A nanobody against an archaeal BlaI/MecI/CopY family regulator

Our target is an archaeal transcriptional regulator of the BlaI/MecI/CopY family, proteins generally known as DNA-binding repressors.

The target sequence: MFKNIGPLEREVLEILWSKKEATAREICTALEERGNRKAYSTIRTIMNRLVKKKVVSQRPDDNNRIYIYAPIYTKRELEKKIVHNLFGELLKRFEQSTISYLAEELSDNEEEIEKIKQKLAEMKNNV

The starting nanobody: EVQLVESGGGVVQPGGSLRLSCVASRISFRLYAMAWYRQTPGNQRDWLATISISGETMYADSVKGRFTVSRDNAKNTVYLQMNSLRPEDTALYYCRDLYYDYWGQGTLVTVSS

Computed backbone of the complex, before any changes:
Amino acid sequence: MFKNIGPLEREVLEILWSKKEATAREICTALEERGNRKAYSTIRTIMNRLVKKKVVSQRPDDNNRIYIYAPIYTKRELEKKIVHNLFGELLKRFEQSTISYLAEELSDNEEEIEKIKQKLAEMKNNV
Amino acid sequence: EVQLVESGGGVVQPGGSLRLSCVASRISFRLYAMAWYRQTPGNQRDWLATISISGETMYADSVKGRFTVSRDNAKNTVYLQMNSLRPEDTALYYCRDLYYDYWGQGTLVTVSS
């Protein structure tokens, strides 16, 4: 089950996608260089949340004193998962309104609208 | 319990090539993002390459252009093609599934004349 990614968590992920791997201290330094200084303890908390959400992996260094973090998903993959889950929630809660709104916003042609509605209804079954 | 099994290590001359394989021990197990690491005695495991579940790749600067990671999802296998090998590439090579945090046992690569 995918979970929400907060603003600071997203900024940390952007750093991690650029660095490929990083320690919490390296992430803290990178945030500071971007003008968003945070306490080291805050960064460790954010990293723990991202690990629990299964969007970041961690491994201990050879001395088991610090963790090295890496992204589990690419930016594209994670964004696709976020959109997929949010859209699935819309379809579960507001199926007819969601399908109608999107189909009618994408086309003025009645035949095309019905094709789009069918495709959107099929996506509900996959979410 | 699922284990990753590396193979393809051996002794090769400088400038040579090797292809490492990493396969899940159970056919029903699905591999996620996979990474290759290497380790020399007394040192940390160094990250080399990652291939995402969709096939996107990333490489450490030290191996970019020489190593290529690929995957065959039908075989639940990930490969590391190593070209232009150098003596400093001598190490124990590991694969890892980043989602489940499974590691293989390692396969030894020795680059020596």

The site spans the target's strand residues S57 to R59, A70 and P71, loop residues including K20, E21, K54, D62 and I72 to T74, and helix residues R76 and E77. Numbering runs sequentially along each chain, without an antibody scheme. Every structure is computed, and every binding outcome is a prediction from a modeled interface, not a measurement. Each mutant is made from, and compared with, the best design so far, which we call the template.

We begin with S54N/E56N/M58E/Y99W. The binder's S54 hydrogen bonds to target E77, its E56 pairs with target R76, its M58 grazes target K20, and its Y99 contacts target K54 and I72. With these edits, the binder is predicted to hold the target far less firmly. No reliable pose emerges, and we cannot assign blame.

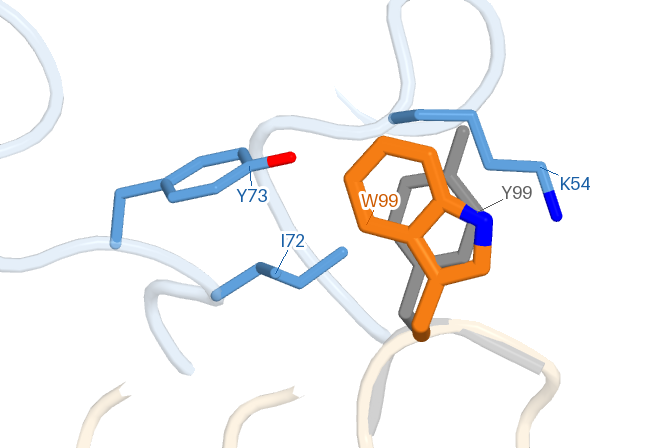
Y99W on the template's pose near K54, I72 and Y73, with the old side chain gray, the new one orange and the target blue. Dashes in these pictures mark polar contacts in a single prediction; the discussion ignores those that don't recur across predictions.

Next comes S28I/S52H/Y59I/D101N. The binder's S28 has no lasting contact, its S52 hydrogen bonds to target E77, its Y59 backbone bonds to target K20, and its D101 brushes target Q58. The predicted verdict: binding improves, and this becomes the template. H52 bonds to the target's I72 backbone and rests against Y73 and T74, while N101 bonds to the target's Q58 backbone. Neither new isoleucine keeps steady contact, so H52 and N101 are plausible, though unseparated, contributors.

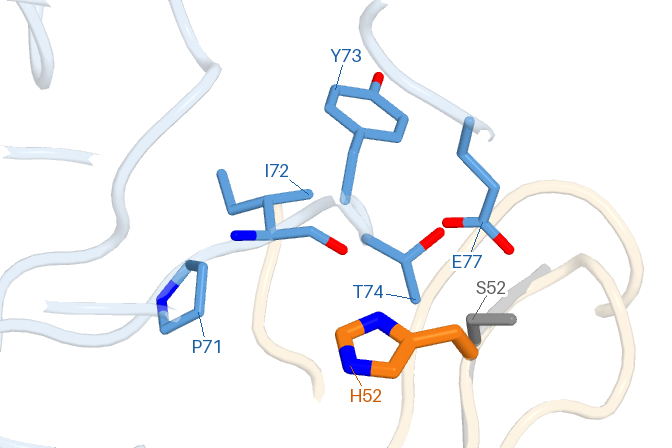
S52H beside target I72, Y73, T74 and E77.

N101P replaces the asparagine bonded to target Q58. According to the model, it greatly decreases binding. Proline makes no lasting contact, and the binder's Y37 and I53 lose packing too. Proline cannot donate a hydrogen bond and may also distort CDR3.

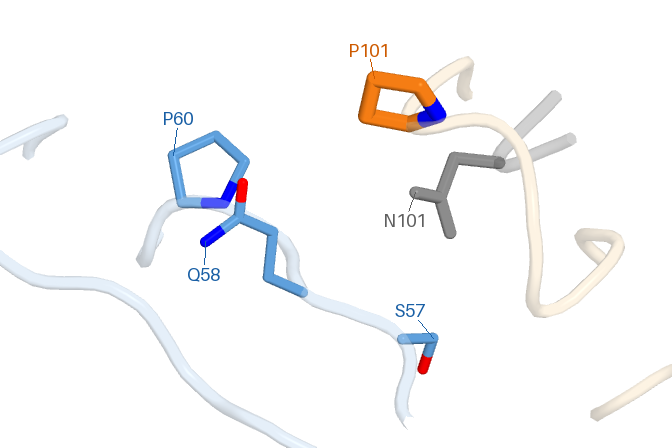
N101P near target S57, Q58 and P60.

L98T/Y99W changes neighboring CDR3 residues that both lie against target I72. The binder is expected to hold much less firmly, and the model cannot place it with confidence. Either the smaller, more polar threonine or the bulkier tryptophan could spoil the fit.

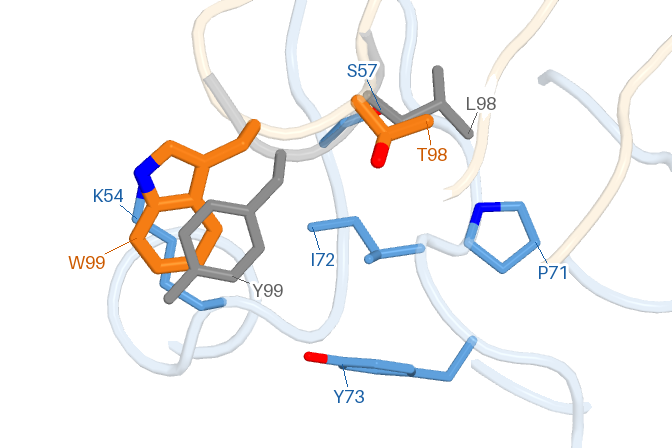
L98T/Y99W on the template's pose near target K54, S57 and I72.

Y99P changes only the tyrosine, which packs against target K54 and I72 and bonds to K54 through its backbone. The computed verdict: binding worsens. Proline still touches I72 but loses K54, suggesting that the I72 contact cannot replace everything tyrosine supplies.

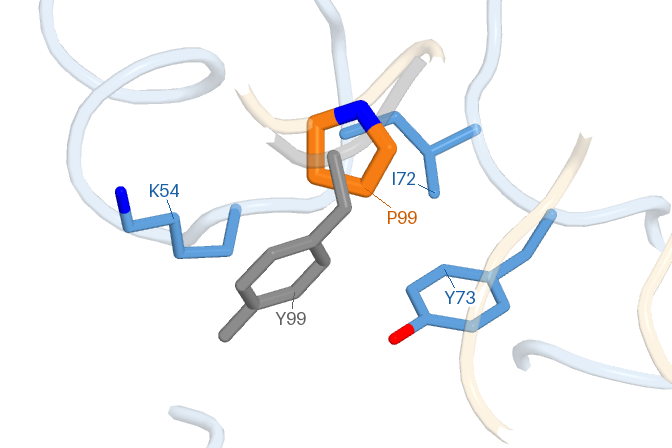
Y99P beside target K54, I72 and Y73.

Now consider R96P/L98G. The binder's R96 pairs with target E21, bonds to S57 and lies against the like-charged R59, while its L98 touches target I72. The model predicts a large decrease in binding and finds no dependable pose. These edits remove contacting side chains and probably alter the shape of CDR3.

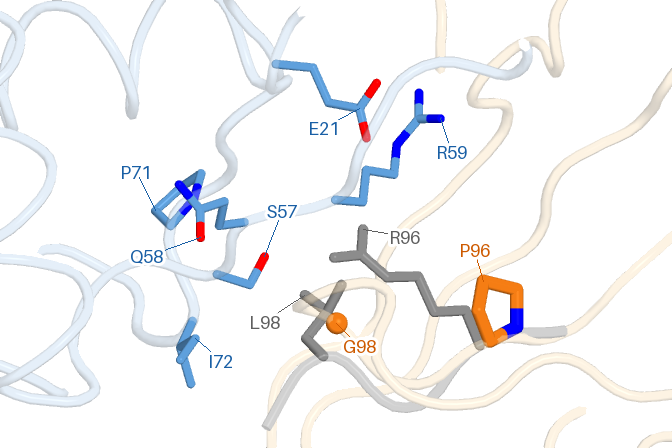
R96P/L98G on the template's pose near target E21, S57, R59 and I72.

H52R/M58W/R96Q/Y99Q touches both CDR2 and CDR3, at residues facing the target's I72 to T74, K20, R59 and K54, respectively. The predicted hold is far weaker. With no trustworthy pose and so much changed, the cause stays open.

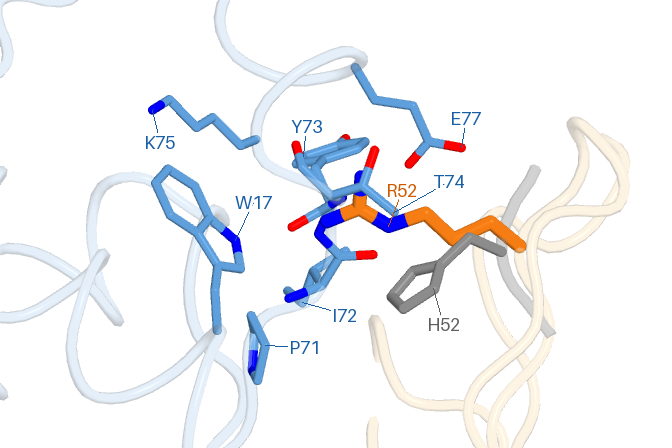
H52R on the template's pose near target I72, Y73, T74 and E77.

In S54V/E56A/L98M/Y99D, the first pair of old residues contacts the target's T74, R76 and E77, and the second pair meets its I72. The modeled verdict: binding worsens sharply, without a settled pose. Losing a hydroxyl, a salt bridge or an aromatic ring could each contribute.

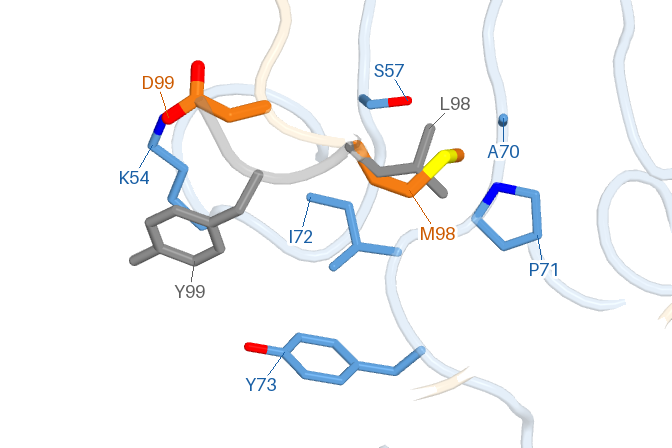
L98M and Y99D on the template's pose near target K54, S57 and I72.

H52S restores the original serine in place of the histidine lying along target I72 to T74. According to the model, this decreases binding. Serine recovers its bond to target E77 but gives up the backbone bond and the packing. This isolates histidine's advantage, which probably comes from a ring that both bonds and covers surface.

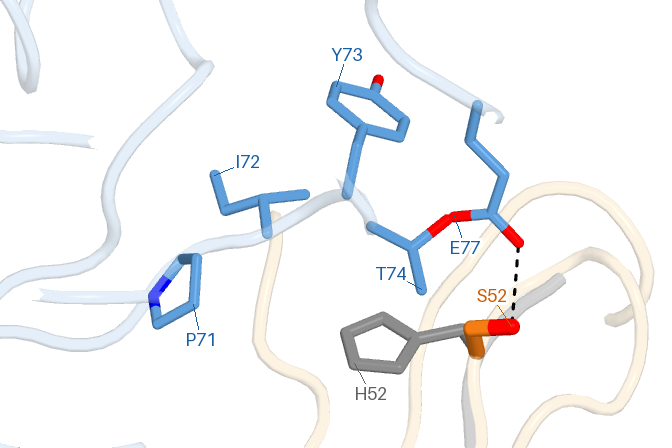
H52S beside target I72, Y73, T74 and E77.

Next is I53P/S54T/M58Q/Y99H. The binder's I53 and S54 meet target E77, with I53 also on Y73, while its M58 meets target K20 and its Y99 meets target K54 and I72. The binder is predicted to hold far less firmly, and its placement is uncertain. Proline might bend CDR2 away from E77, but no edit is isolated.

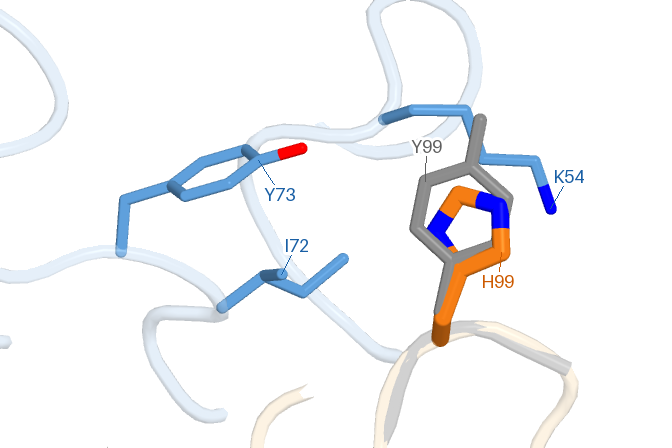
Y99H on the template's pose near target K54, I72 and Y73.

S54D changes just the serine whose backbone and side chain both bond to target E77. The predicted verdict: binding is much worse, with no convincing pose. Aspartate would put a negative charge beside E77, and its extra bulk may also matter.

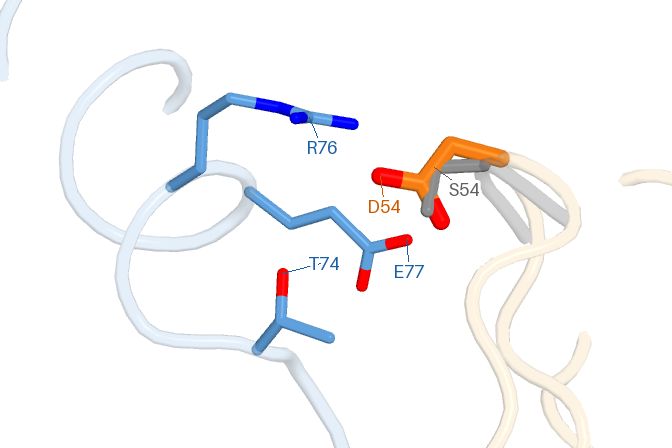
S54D on the template's pose near target T74, R76 and E77.

N101Y puts a ring where asparagine bonds to the target's Q58 backbone. The model predicts a steep drop in binding and cannot settle on a pose. As with proline, the likely loss is a compact hydrogen bond donor.

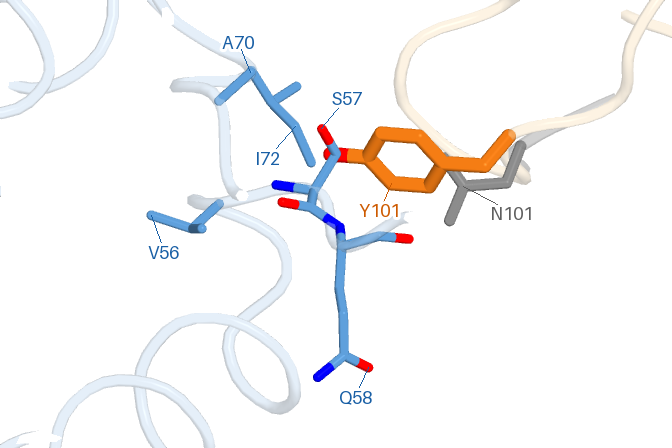
N101Y on the template's pose near target S57, Q58 and I72.

I53Y/L98V/Y99F/N101F alters residues touching the target's Y73 and E77, I72, K54 and Q58, respectively. The expected hold is much weaker, and no pose is reliable. Phenylalanine at binder position 101 could explain this, so we cannot judge the subtler Y99F.

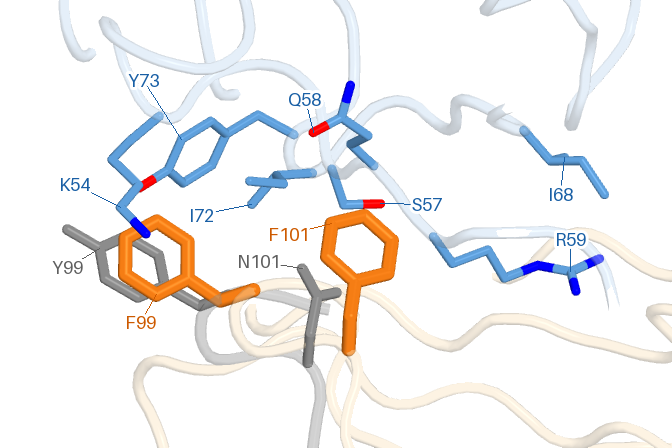
Y99F and N101F on the template's pose near target K54, Q58 and I72.

In A33T/I53V/L98T/Y99D, the binder's A33 grazes target I72, its L98 and Y99 press against that residue, and its I53 meets target Y73 and E77. The computed verdict: binding worsens greatly, leaving the pose unresolved. Surrounding the hydrophobic I72 with polar groups is a plausible cause.

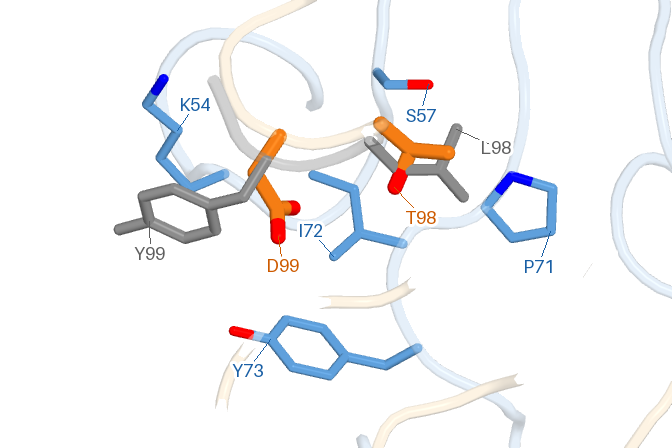
L98T and Y99D on the template's pose near target K54, S57 and I72.

S54E/L98T changes the serine on target E77 and the leucine on target I72. According to the model, binding falls a long way, and no clear pose remains. Repulsion from E77 would fit the aspartate result, although threonine may share the blame.

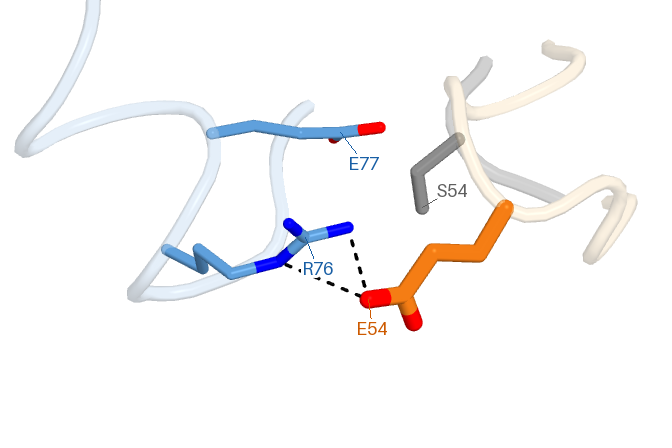
S54E beside target R76 and E77.

M58D/R96Y replaces the methionine against target K20 and the arginine between target E21 and R59. The binder is predicted to hold more firmly, and this becomes the template. D58 forms a salt bridge with target K20. Y96 gives up arginine's bonds to target E21 and S57, but packs against R59 without a repelling charge, and the binder's Y37 gains a bond to R59. Better charge matching is the likely reason, though neither edit is tested alone.

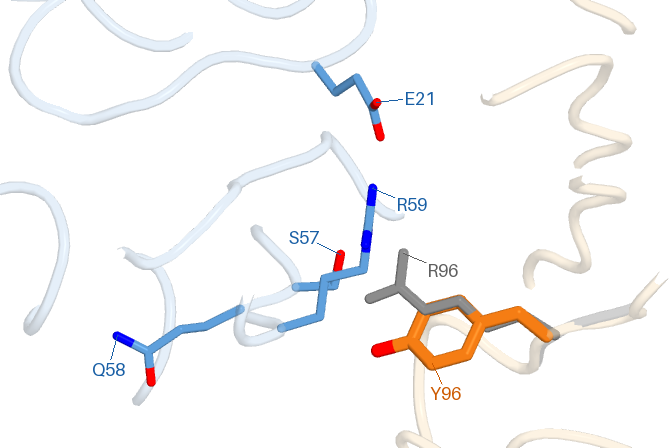
R96Y beside target E21, S57, Q58 and R59.

H52S/Y99L removes the rings lying against target T74 and K54. The predicted verdict: binding is far worse. Serine returns to target E77, leucine keeps only target I72, and the binder's Y37 loses its bond to target R59. The losses resemble those of H52S and Y99P, so both edits probably cost something.

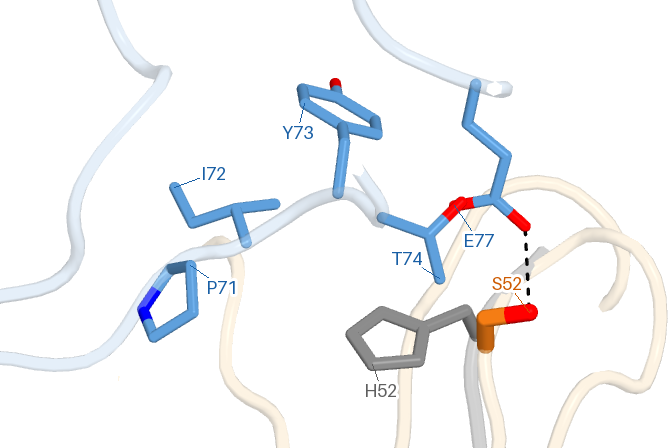
H52S near target I72, Y73, T74 and E77.

F29K changes a CDR1 residue with no steady hold on the target. According to the model, it increases binding, and the edit is kept. Lysine makes no lasting contact either. Elsewhere, the binder's N101 regains its bond to target Q58 and its L98 leaves target I72, but the contacts do not explain the gain.

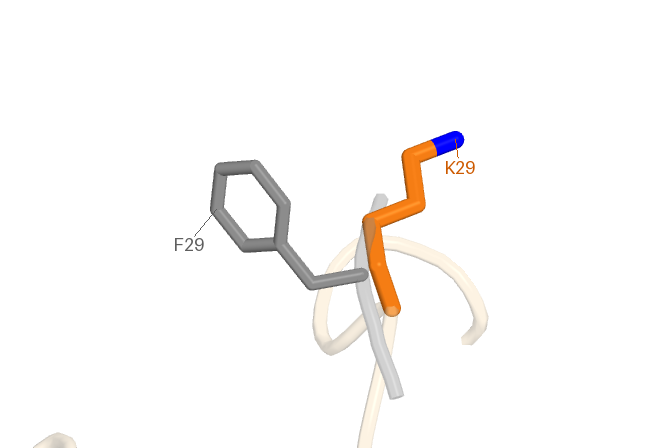
F29K, with no target residue close enough to draw.

That mutant is the best overall, with a confidently modeled interface and far better predicted binding than the start. It carries S28I/F29K/S52H/M58D/Y59I/R96Y/D101N.

The final sequence: EVQLVESGGGVVQPGGSLRLSCVASRIIKRLYAMAWYRQTPGNQRDWLATIHISGETDIADSVKGRFTVSRDNAKNTVYLQMNSLRPEDTALYYCYDLYYNYWGQGTLVTVSS

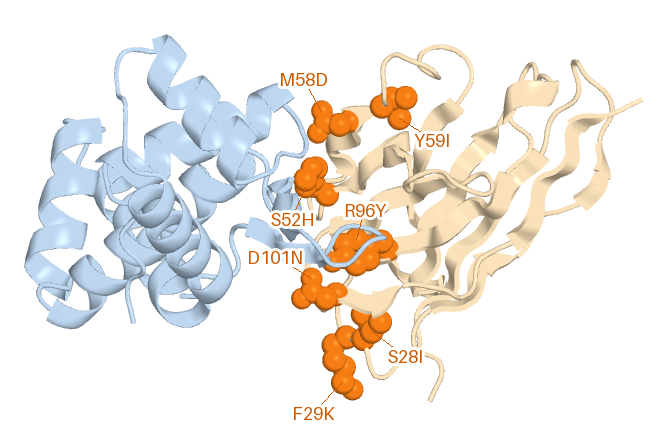
The final complex, with the target pale blue, the binder pale orange and the changed side chains as orange spheres.

So what does this target want? In CDR2, the predictions favor histidine at 52 along the target's I72 to T74, and a small serine at 54 against its E77. The best design also offers acids at 56 and 58 to target R76 and K20. In CDR3, they favor tyrosine at 99 against target K54 and I72, and asparagine at 101 for the target's Q58 backbone. Tyrosine at 96 and leucine at 98 suit target R59 and S57, though neither is tested alone. The unedited framework contributes too, with Y37 and W103 on target R59, W47 on target K20 and E21, and Q39, Q44 and R45 around target D62. The predictions argue against an acid at binder position 54, proline at 99 or 101, a bulky ring at 101, and shrinking 52 back to serine.